The target is the DNA/RNA-binding protein Alba from Thermoplasma volcanium.

Target sequence: MAEENIIFVGKKPTMNYVLAVVTQFNNNANKIIIKARGKTISKAVDVAEITRHKFIPDAKYEEIRLDTETLQGERGSSNVSSIEITLSR

Starting binder: GPLAAALNALYGDGSPREQRRPVRRIVRRLARQNPDLARRFLEEWRRELGITAEEDEAEEAAEQ

Predicted complex (target, then binder):
Amino acid sequence: MAEENIIFVGKKPTMNYVLAVVTQFNNNANKIIIKARGKTISKAVDVAEITRHKFIPDAKYEEIRLDTETLQGERGSSNVSSIEITLSR
Amino acid sequence: GPLAAALNALYGDGSPREQRRPVRRIVRRLARQNPDLARRFLEEWRRELGITAEEDEAEEAAEQ
């Protein structure tokens, strides 16, 4: 959370993250990056779509990046899909 | 800054009730600047939670 324009989507309800995105646009952000890994990727897409359709209709998808990240845990490493969704207005 | 601190509270791992408090705090700030946007957000948020405005307001009062 060091950068104000990046929203990491996790276990909280979808609308919590929508509020974060909408609030940043209301405070004059021109570009917001929504990031997620694994199962929360579908939630990140929901966040972006709800933002565009219900709150910030002039926001557009500038970039969608898909990648694989390696996570280290107690049982060794594992790979997880990741997404970065950039909305701009 | 102050906005970043408020937004960081949304990402905490709290109980379901604790997760609603930061949402309400941020919406109150939004309402001061953009009351129509705050109202529209609350309508959608309550719909996702399955609660009425009256239930939400009663829960908020009990938390204070």

Nothing here is measured in the lab: structures and outcomes alike are computed predictions.

## Position 27

Val27Thr, in the binder's second helix, likely leaves complex formation unaffected. The valine rests against target Leu19, and threonine, similar in shape but more polar, only grazes it. Loosening this contact seems tolerable, and the starting design remains the reference, the best design so far.

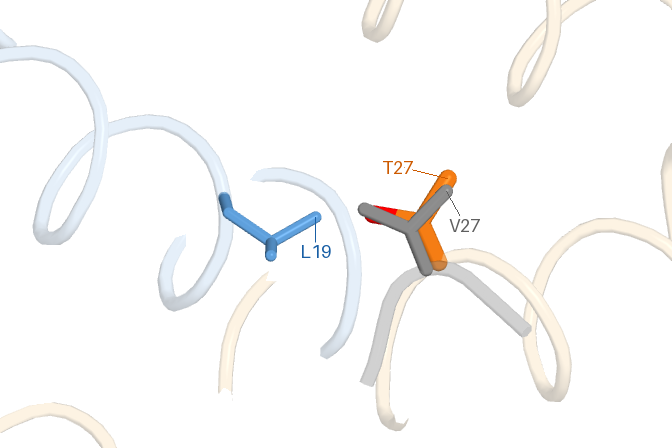
Val27Thr beside target Leu19, with the old side chain in gray, the new one in orange and the target in blue. Only one of the repeated predictions is pictured each time, with dashes for its possible hydrogen bonds; only those that persist from model to model count as bonds in the text.

## Positions 7, 8, 34 and 40

The Leu7Tyr, Asn8Phe, Asn34Ser and Arg40His variant, modelled with the target, is seemingly a weaker binder. In the reference, binder Leu7 lies against target Ala20, while Asn34 and Arg40 hydrogen-bond to target Asn26 and the Lys54 backbone, respectively; Asn8 has no lasting partner. The variant cannot be placed reliably, so no single edit can be blamed, and all are dropped.

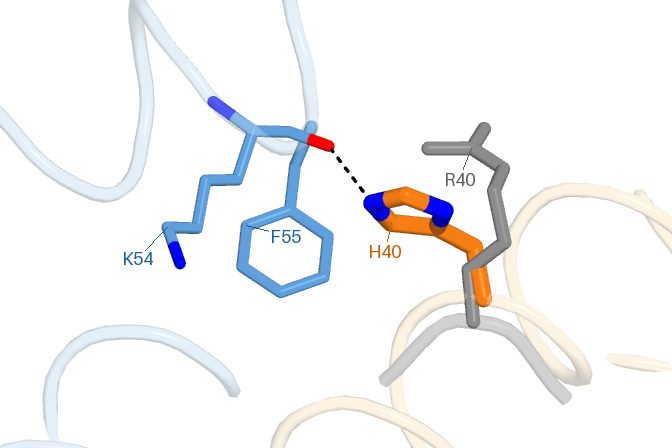
Arg40His with target Lys54 and Phe55.

## Position 23

Val23Asn, in helix 2, is estimated to diminish binding. Valine covers target Leu19, whereas asparagine hardly reaches it, and the salt bridge from binder Glu44 to target Lys54 also disappears. A polar amide is probably a poor neighbour for this leucine, and Val23 stays.

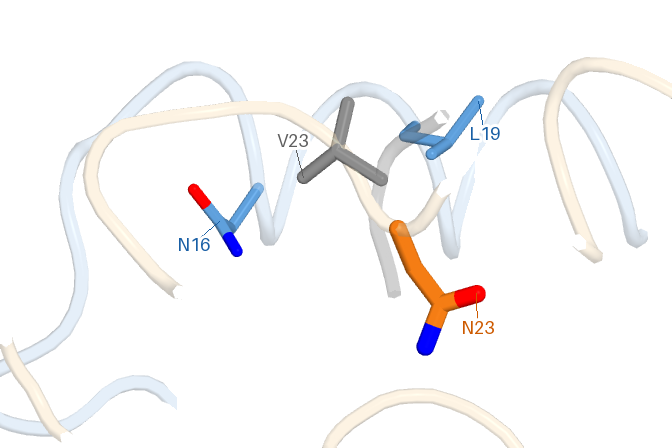
Val23Asn with target Asn16 and Leu19.

## Position 48

Introduced into helix 3, Glu48Arg is a predicted improvement for binding. Glutamate contacts target Met15; arginine keeps that contact and reaches target Ile50, while binder Glu44 also settles against Met15. The longer side chain plausibly covers more of this hydrophobic patch, although the reversed charge could contribute too. This variant becomes the reference.

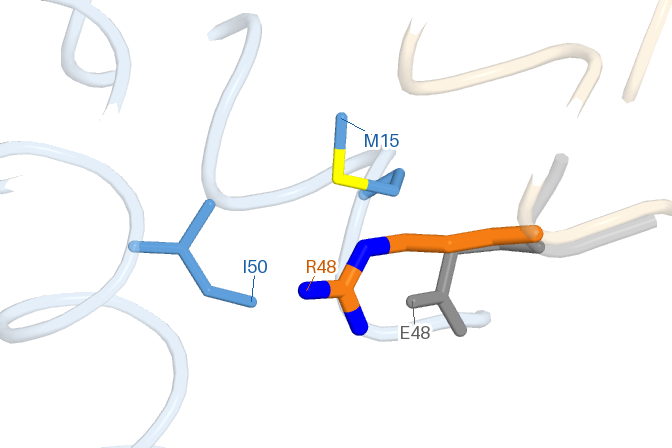
Glu48Arg with target Met15 and Ile50.

## Positions 2, 11, 33 and 48

Together, Pro2Ala, Tyr11Leu, Gln33Arg and Arg48Glu likely leave complex formation unaffected. Binder position 2 has no stable contact either way. In helix 1, Tyr11 touches target Ile7 and Tyr17, whereas leucine touches Asn16, Tyr17 and Ala20. Arg33 gives up the hydrogen bond to target Asn26, and Glu48 loses target Ile50. Gains may offset losses, but the effects cannot be separated, and the reference stands.

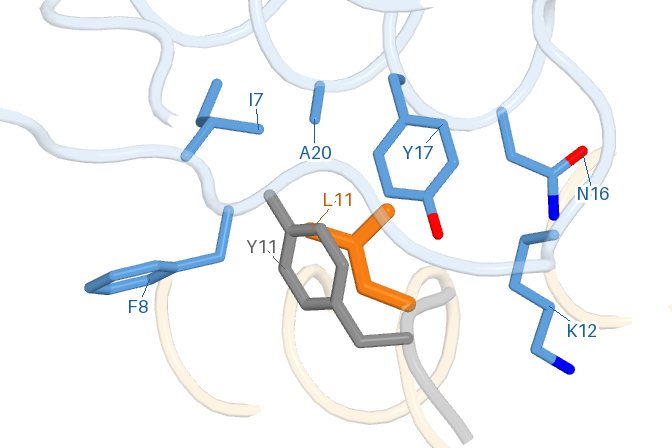
Tyr11Leu among target residues including Ile7, Asn16, Tyr17 and Ala20.

## Position 26

The Ile26Gln variant, modelled in the complex, appears to be a stronger binder. At this helix 2 position, glutamine retains isoleucine's contact with target Leu19 and adds a hydrogen bond to target Thr23. Its methylenes and amide tip seem to suit a spot where hydrophobic and polar surfaces meet.

The binder also shifts: its Gln19 meets target Pro13, its Arg40 bonds to the backbone of target Phe55, and its Leu3, Leu7 and Leu10 lose contacts. The gain may therefore involve more than the bond to Thr23. Gln26 joins Arg48 in the reference.

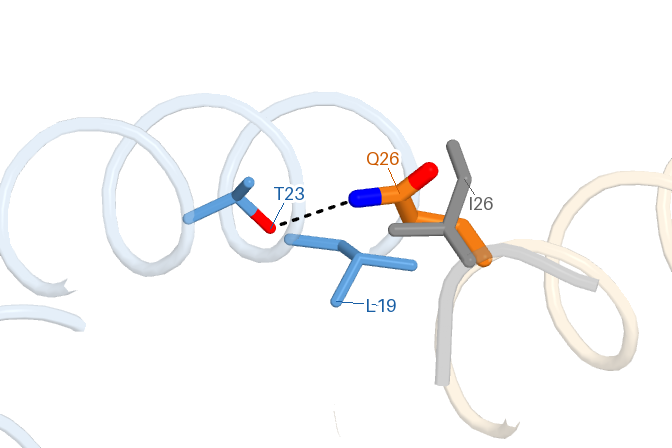
Ile26Gln with target Leu19 and Thr23.

## Position 40

For Arg40Met, in helix 3, the estimate is no change in binding. Arginine leans on target Phe55 and hydrogen-bonds to the backbone of Lys54 and Phe55, while methionine keeps only the packing. Those bonds appear dispensable, unless new contacts from binder Asp13 and Gln19 compensate. The reference keeps Arg40.

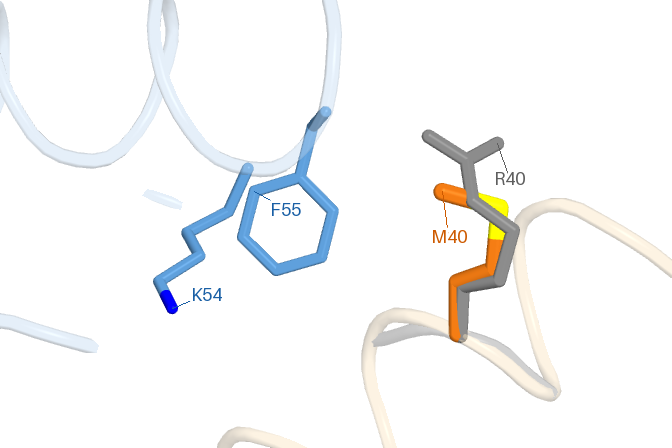
Arg40Met with target Lys54 and Phe55.

## Position 14

Placed in the loop between helices 1 and 2, Gly14Glu is predicted to be neutral for binding. Glycine merely brushes target Pro13, and glutamate finds no consistent partner, so there seems little to gain or lose. A new contact between binder Pro2 and target Glu74 brings no evident benefit, and the edit is left behind.

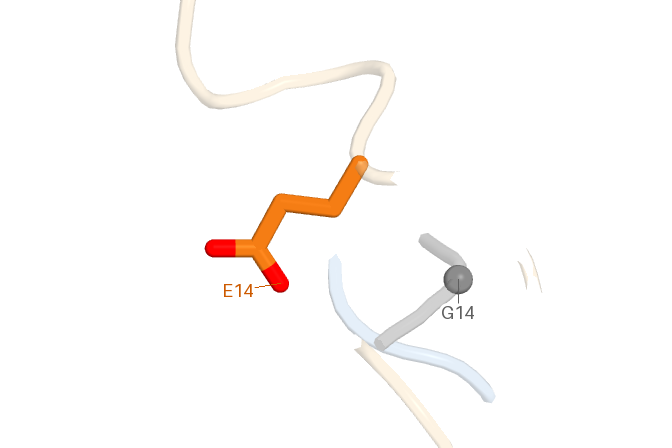
Gly14Glu, with the old binder overlaid on the new pose and no target residue near enough to draw.

## Positions 19, 33, 40 and 41

Combining Gln19Asp, Gln33Asn, Arg40Met and Phe41Ser likely disfavors complex formation by a wide margin. In the reference, binder Gln19 and Gln33 hydrogen-bond to target Asn16 and Asn26, and Phe41 nestles among target Met15, Val18, Leu19 and Phe55. No dependable arrangement emerges for the variant. Since Arg40Met alone is neutral, losing the aromatic ring is a natural suspect, but the shortened polar side chains may matter too. None of the edits is kept.

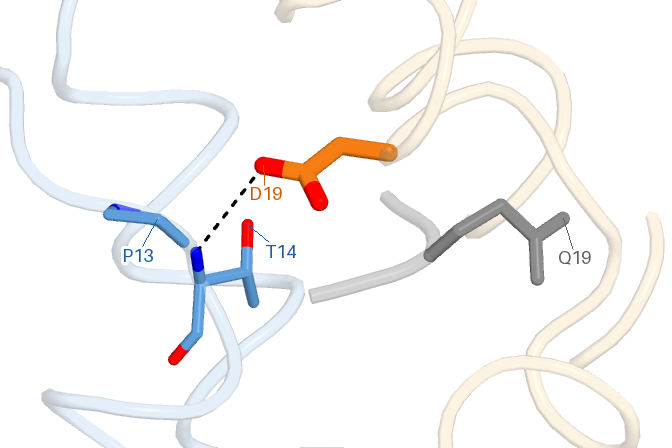
Gln19Asp near target Pro13 and Thr14, with the old binder overlaid on the new pose.

## Positions 22, 26, 33 and 48

With Pro22Ala, Gln26Ile, Gln33Arg and Arg48Glu, the modelled binder is seemingly weaker. Position 22 stays off the interface, Ile26 cannot hydrogen-bond to target Thr23, and Glu48 leaves target Ile50. In a shifted pose, Glu48 instead bonds to target Thr14 and the Met15 backbone, and Arg33 to target Asn27 and the Asn26 backbone. These new bonds apparently fail to make up for undoing two favorable edits, and the reference is unchanged.

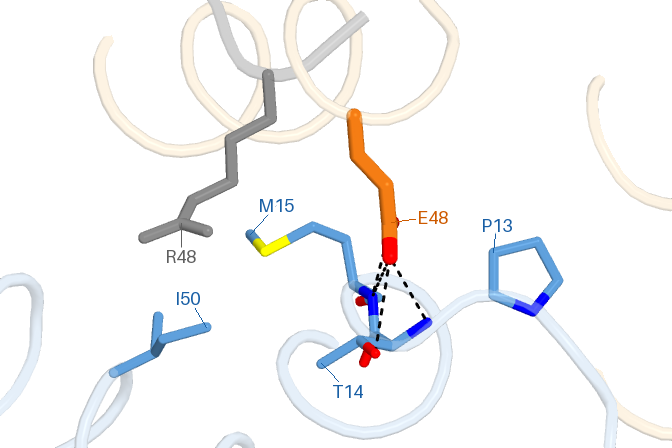
Arg48Glu with target Pro13, Thr14, Met15 and Ile50.

## Position 27 again

Val27Met is estimated to diminish binding sharply. Methionine still meets target Leu19, but the binder moves, and its Gln26 loses both Leu19 and the hydrogen bond to target Thr23. Given that threonine is tolerated, size looks more important here than polarity: a long side chain probably keeps helix 2 from seating as before. Val27 stays.

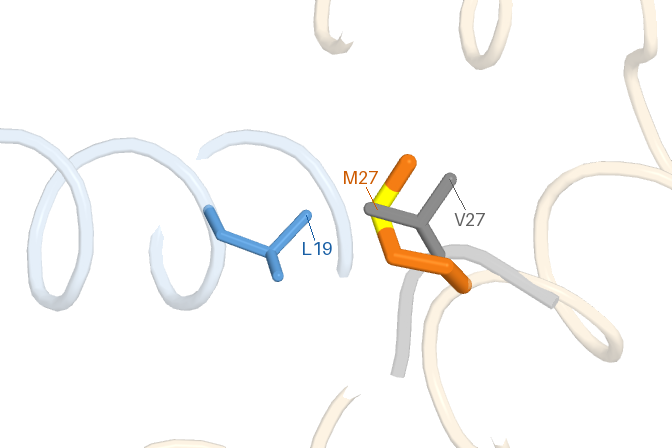
Val27Met beside target Leu19.

## Position 26 again

Introduced into the reference, Gln26Tyr is a large predicted setback for binding. The ring touches target Leu19 and Thr23 but lacks glutamine's hydrogen bond to the threonine. The pose changes, bringing binder Leu3 and Leu7 back onto the target and drawing Gln19 away from target Pro13. Bulk seems a poor substitute for a well-placed amide, and Gln26 is retained.

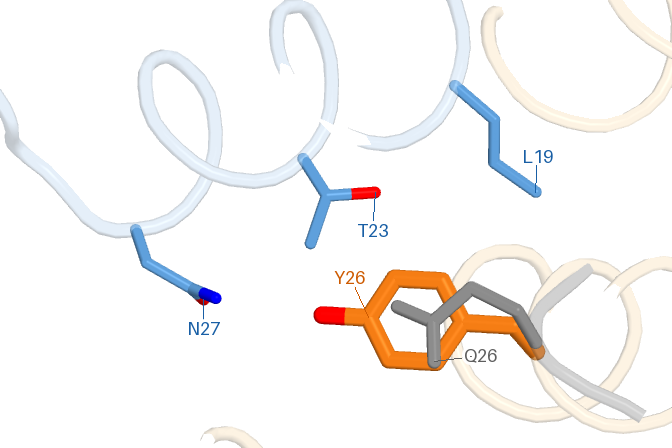
Gln26Tyr with target Leu19, Thr23 and Asn27.

## Position 41

Phe41Val, in helix 3, likely disfavors complex formation strongly. Phenylalanine spans target Met15, Val18, Leu19 and Phe55, whereas valine reaches only Leu19 and Phe55. Binder Gln26 also loses its bond to target Thr23. The small side chain presumably leaves this hydrophobic hollow underfilled, and the edit is dropped.

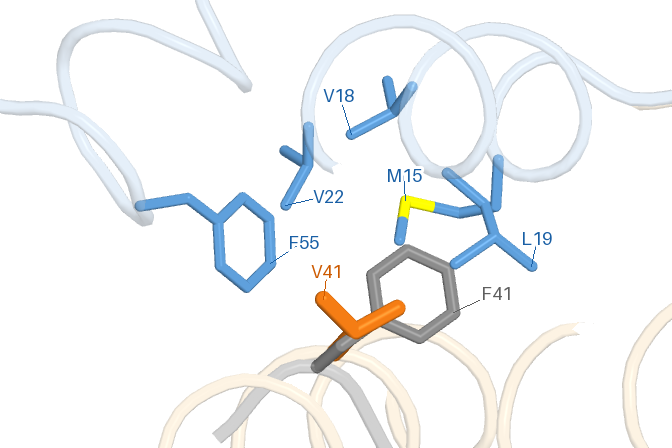
Phe41Val with target Met15, Val18, Leu19, Val22 and Phe55.

## Position 41 again

The Phe41Ile variant, modelled with the target, is seemingly a far weaker binder. Its placement is too uncertain to say what replaces the ring's contacts. Taken with valine, though, it suggests that hydrophobicity alone is insufficient, and that the site prefers phenylalanine's reach and flat face to a β-branched side chain. Phe41 stays.

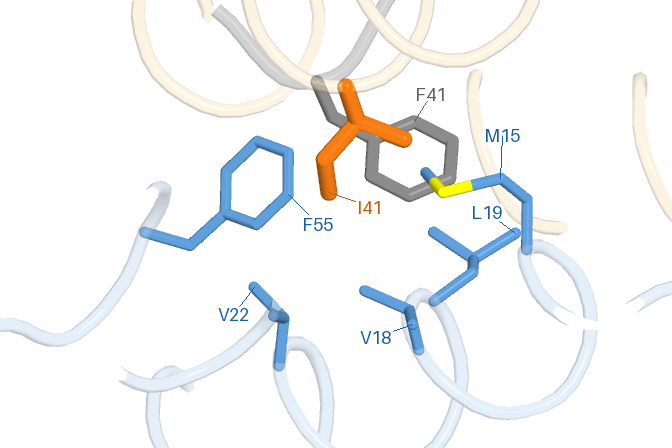
Phe41Ile with target Met15, Val18, Leu19, Val22 and Phe55.

## Positions 3, 14, 15 and 48

Leu3Pro, Gly14Ala, Ser15Thr and Arg48Glu are together estimated to diminish binding. Binder position 3 remains without a partner, and position 14 still skims target Pro13. In the same loop, Thr15 keeps serine's contact with Pro13 and adds a hydrogen bond to target Asn16. Glu48, however, loses target Ile50 and scarcely meets Met15, and binder Phe41 loses target Val18. Removing Arg48 is a plausible cause, although an earlier combination absorbs that same edit. The reference holds.

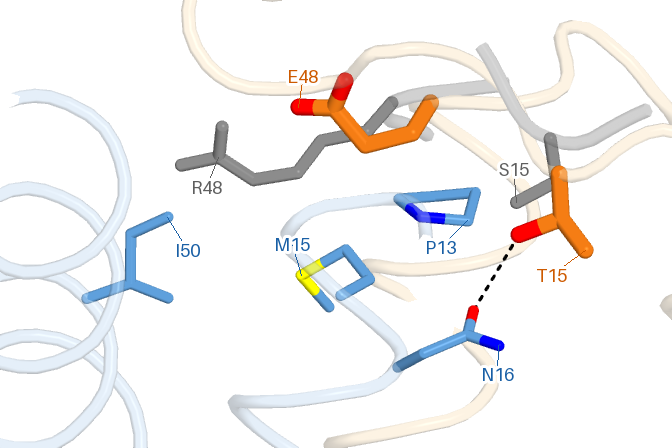
Ser15Thr and Arg48Glu with target Pro13, Met15, Asn16 and Ile50.

## Position 13

In the loop after helix 1, Asp13Tyr is probably a setback for predicted binding. Aspartate sits against target Pro13 and hydrogen-bonds to the Thr14 backbone, while tyrosine holds no persistent contact. A small carboxylate is well suited to the exposed backbone amides at the start of a target helix, which may explain the difference. Asp13 is kept.

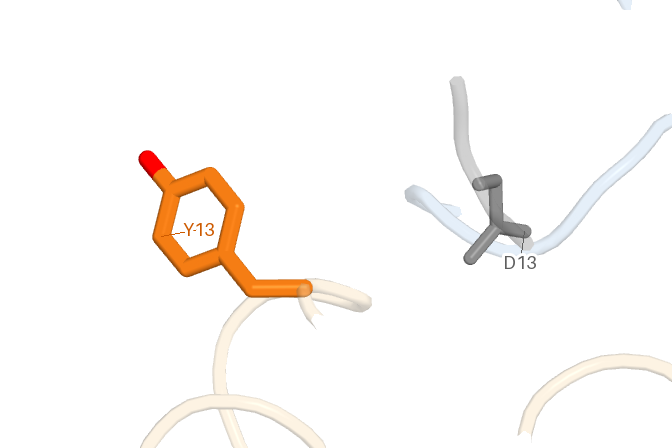
Asp13Tyr, with the old binder overlaid on the new pose and no target residue near enough to draw.

## Positions 3, 6, 14 and 19

The combination of Leu3Pro, Ala6Leu, Gly14Ala and Gln19Glu likely favors complex formation. Binder positions 3 and 6 have no stable target contact before or after, and position 14 still only brushes target Pro13. In helix 2, Gln19 touches Pro13 and hydrogen-bonds to target Asn16; Glu19 keeps Pro13, bonds to Asn16 through its own backbone, and also lies against target Lys12. Binder Asp13 gains packing with target Thr14.

An acidic side chain near a lysine is an attractive explanation, but no salt bridge between them is seen and no variant isolates this edit. All four edits pass into the reference.

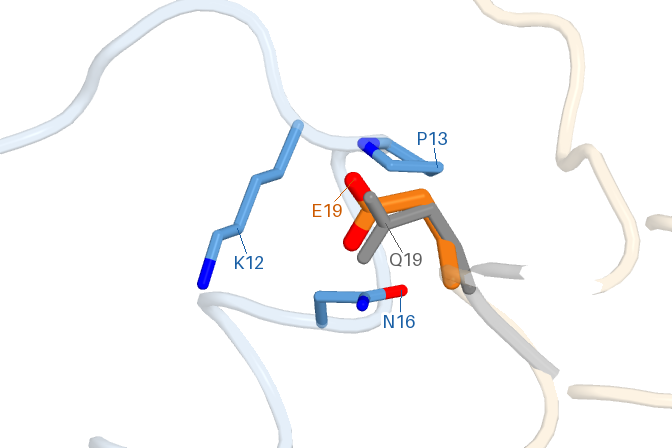
Gln19Glu with target Lys12, Pro13 and Asn16.

## What Alba wants from a binder

The best design overall carries Leu3Pro, Ala6Leu, Gly14Ala, Gln19Glu, Ile26Gln and Glu48Arg, and is predicted to bind far better than the start, with a confidently modelled interface.

Final binder: GPPAALLNALYGDASPREERRPVRRQVRRLARQNPDLARRFLEEWRRRLGITAEEDEAEEAAEQ

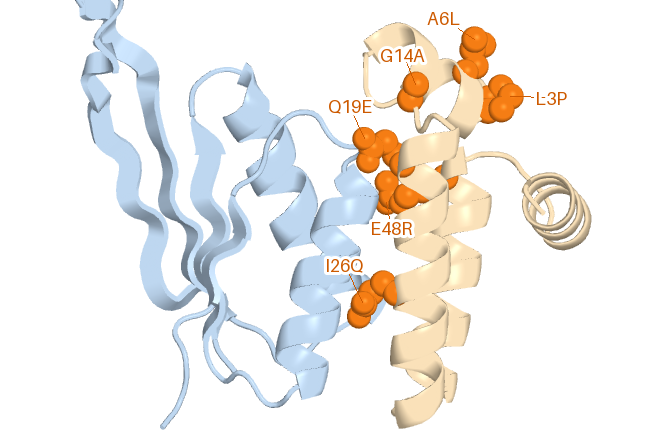
The final complex, with the target in pale blue, the binder in pale orange and side chains that differ from the start as orange spheres.

The predictions favor a hydrophobic centre built from binder helices 2 and 3. Phe41 supplies an aromatic ring against target Met15, Val18, Leu19 and Phe55. Beside it, target Leu19 is best served by a nonpolar residue at binder position 23 and a compact one at 27. Binder Leu37 and Trp45 extend the packing, though neither is tested by an edit.

Around that centre, the predictions favor long side chains with polar ends: Gln26, which touches target Leu19 while bonding to Thr23, and Arg48, which spans target Met15 and Ile50. Binder Asp13 is probably worth keeping, since in the final model it bonds to target Thr14 and forms a salt bridge with target Lys43. Binder Glu19 is supported only as part of a group, while positions 14 and 40 tolerate glutamate and methionine, respectively.

The predictions argue against valine or isoleucine at binder position 41, a long side chain at 27, a bulky ring at 26 and a polar amide at 23. They also caution against judging a design by its hydrogen bonds alone, since some can be lost at no apparent cost, and new ones can appear in a variant expected to bind less well.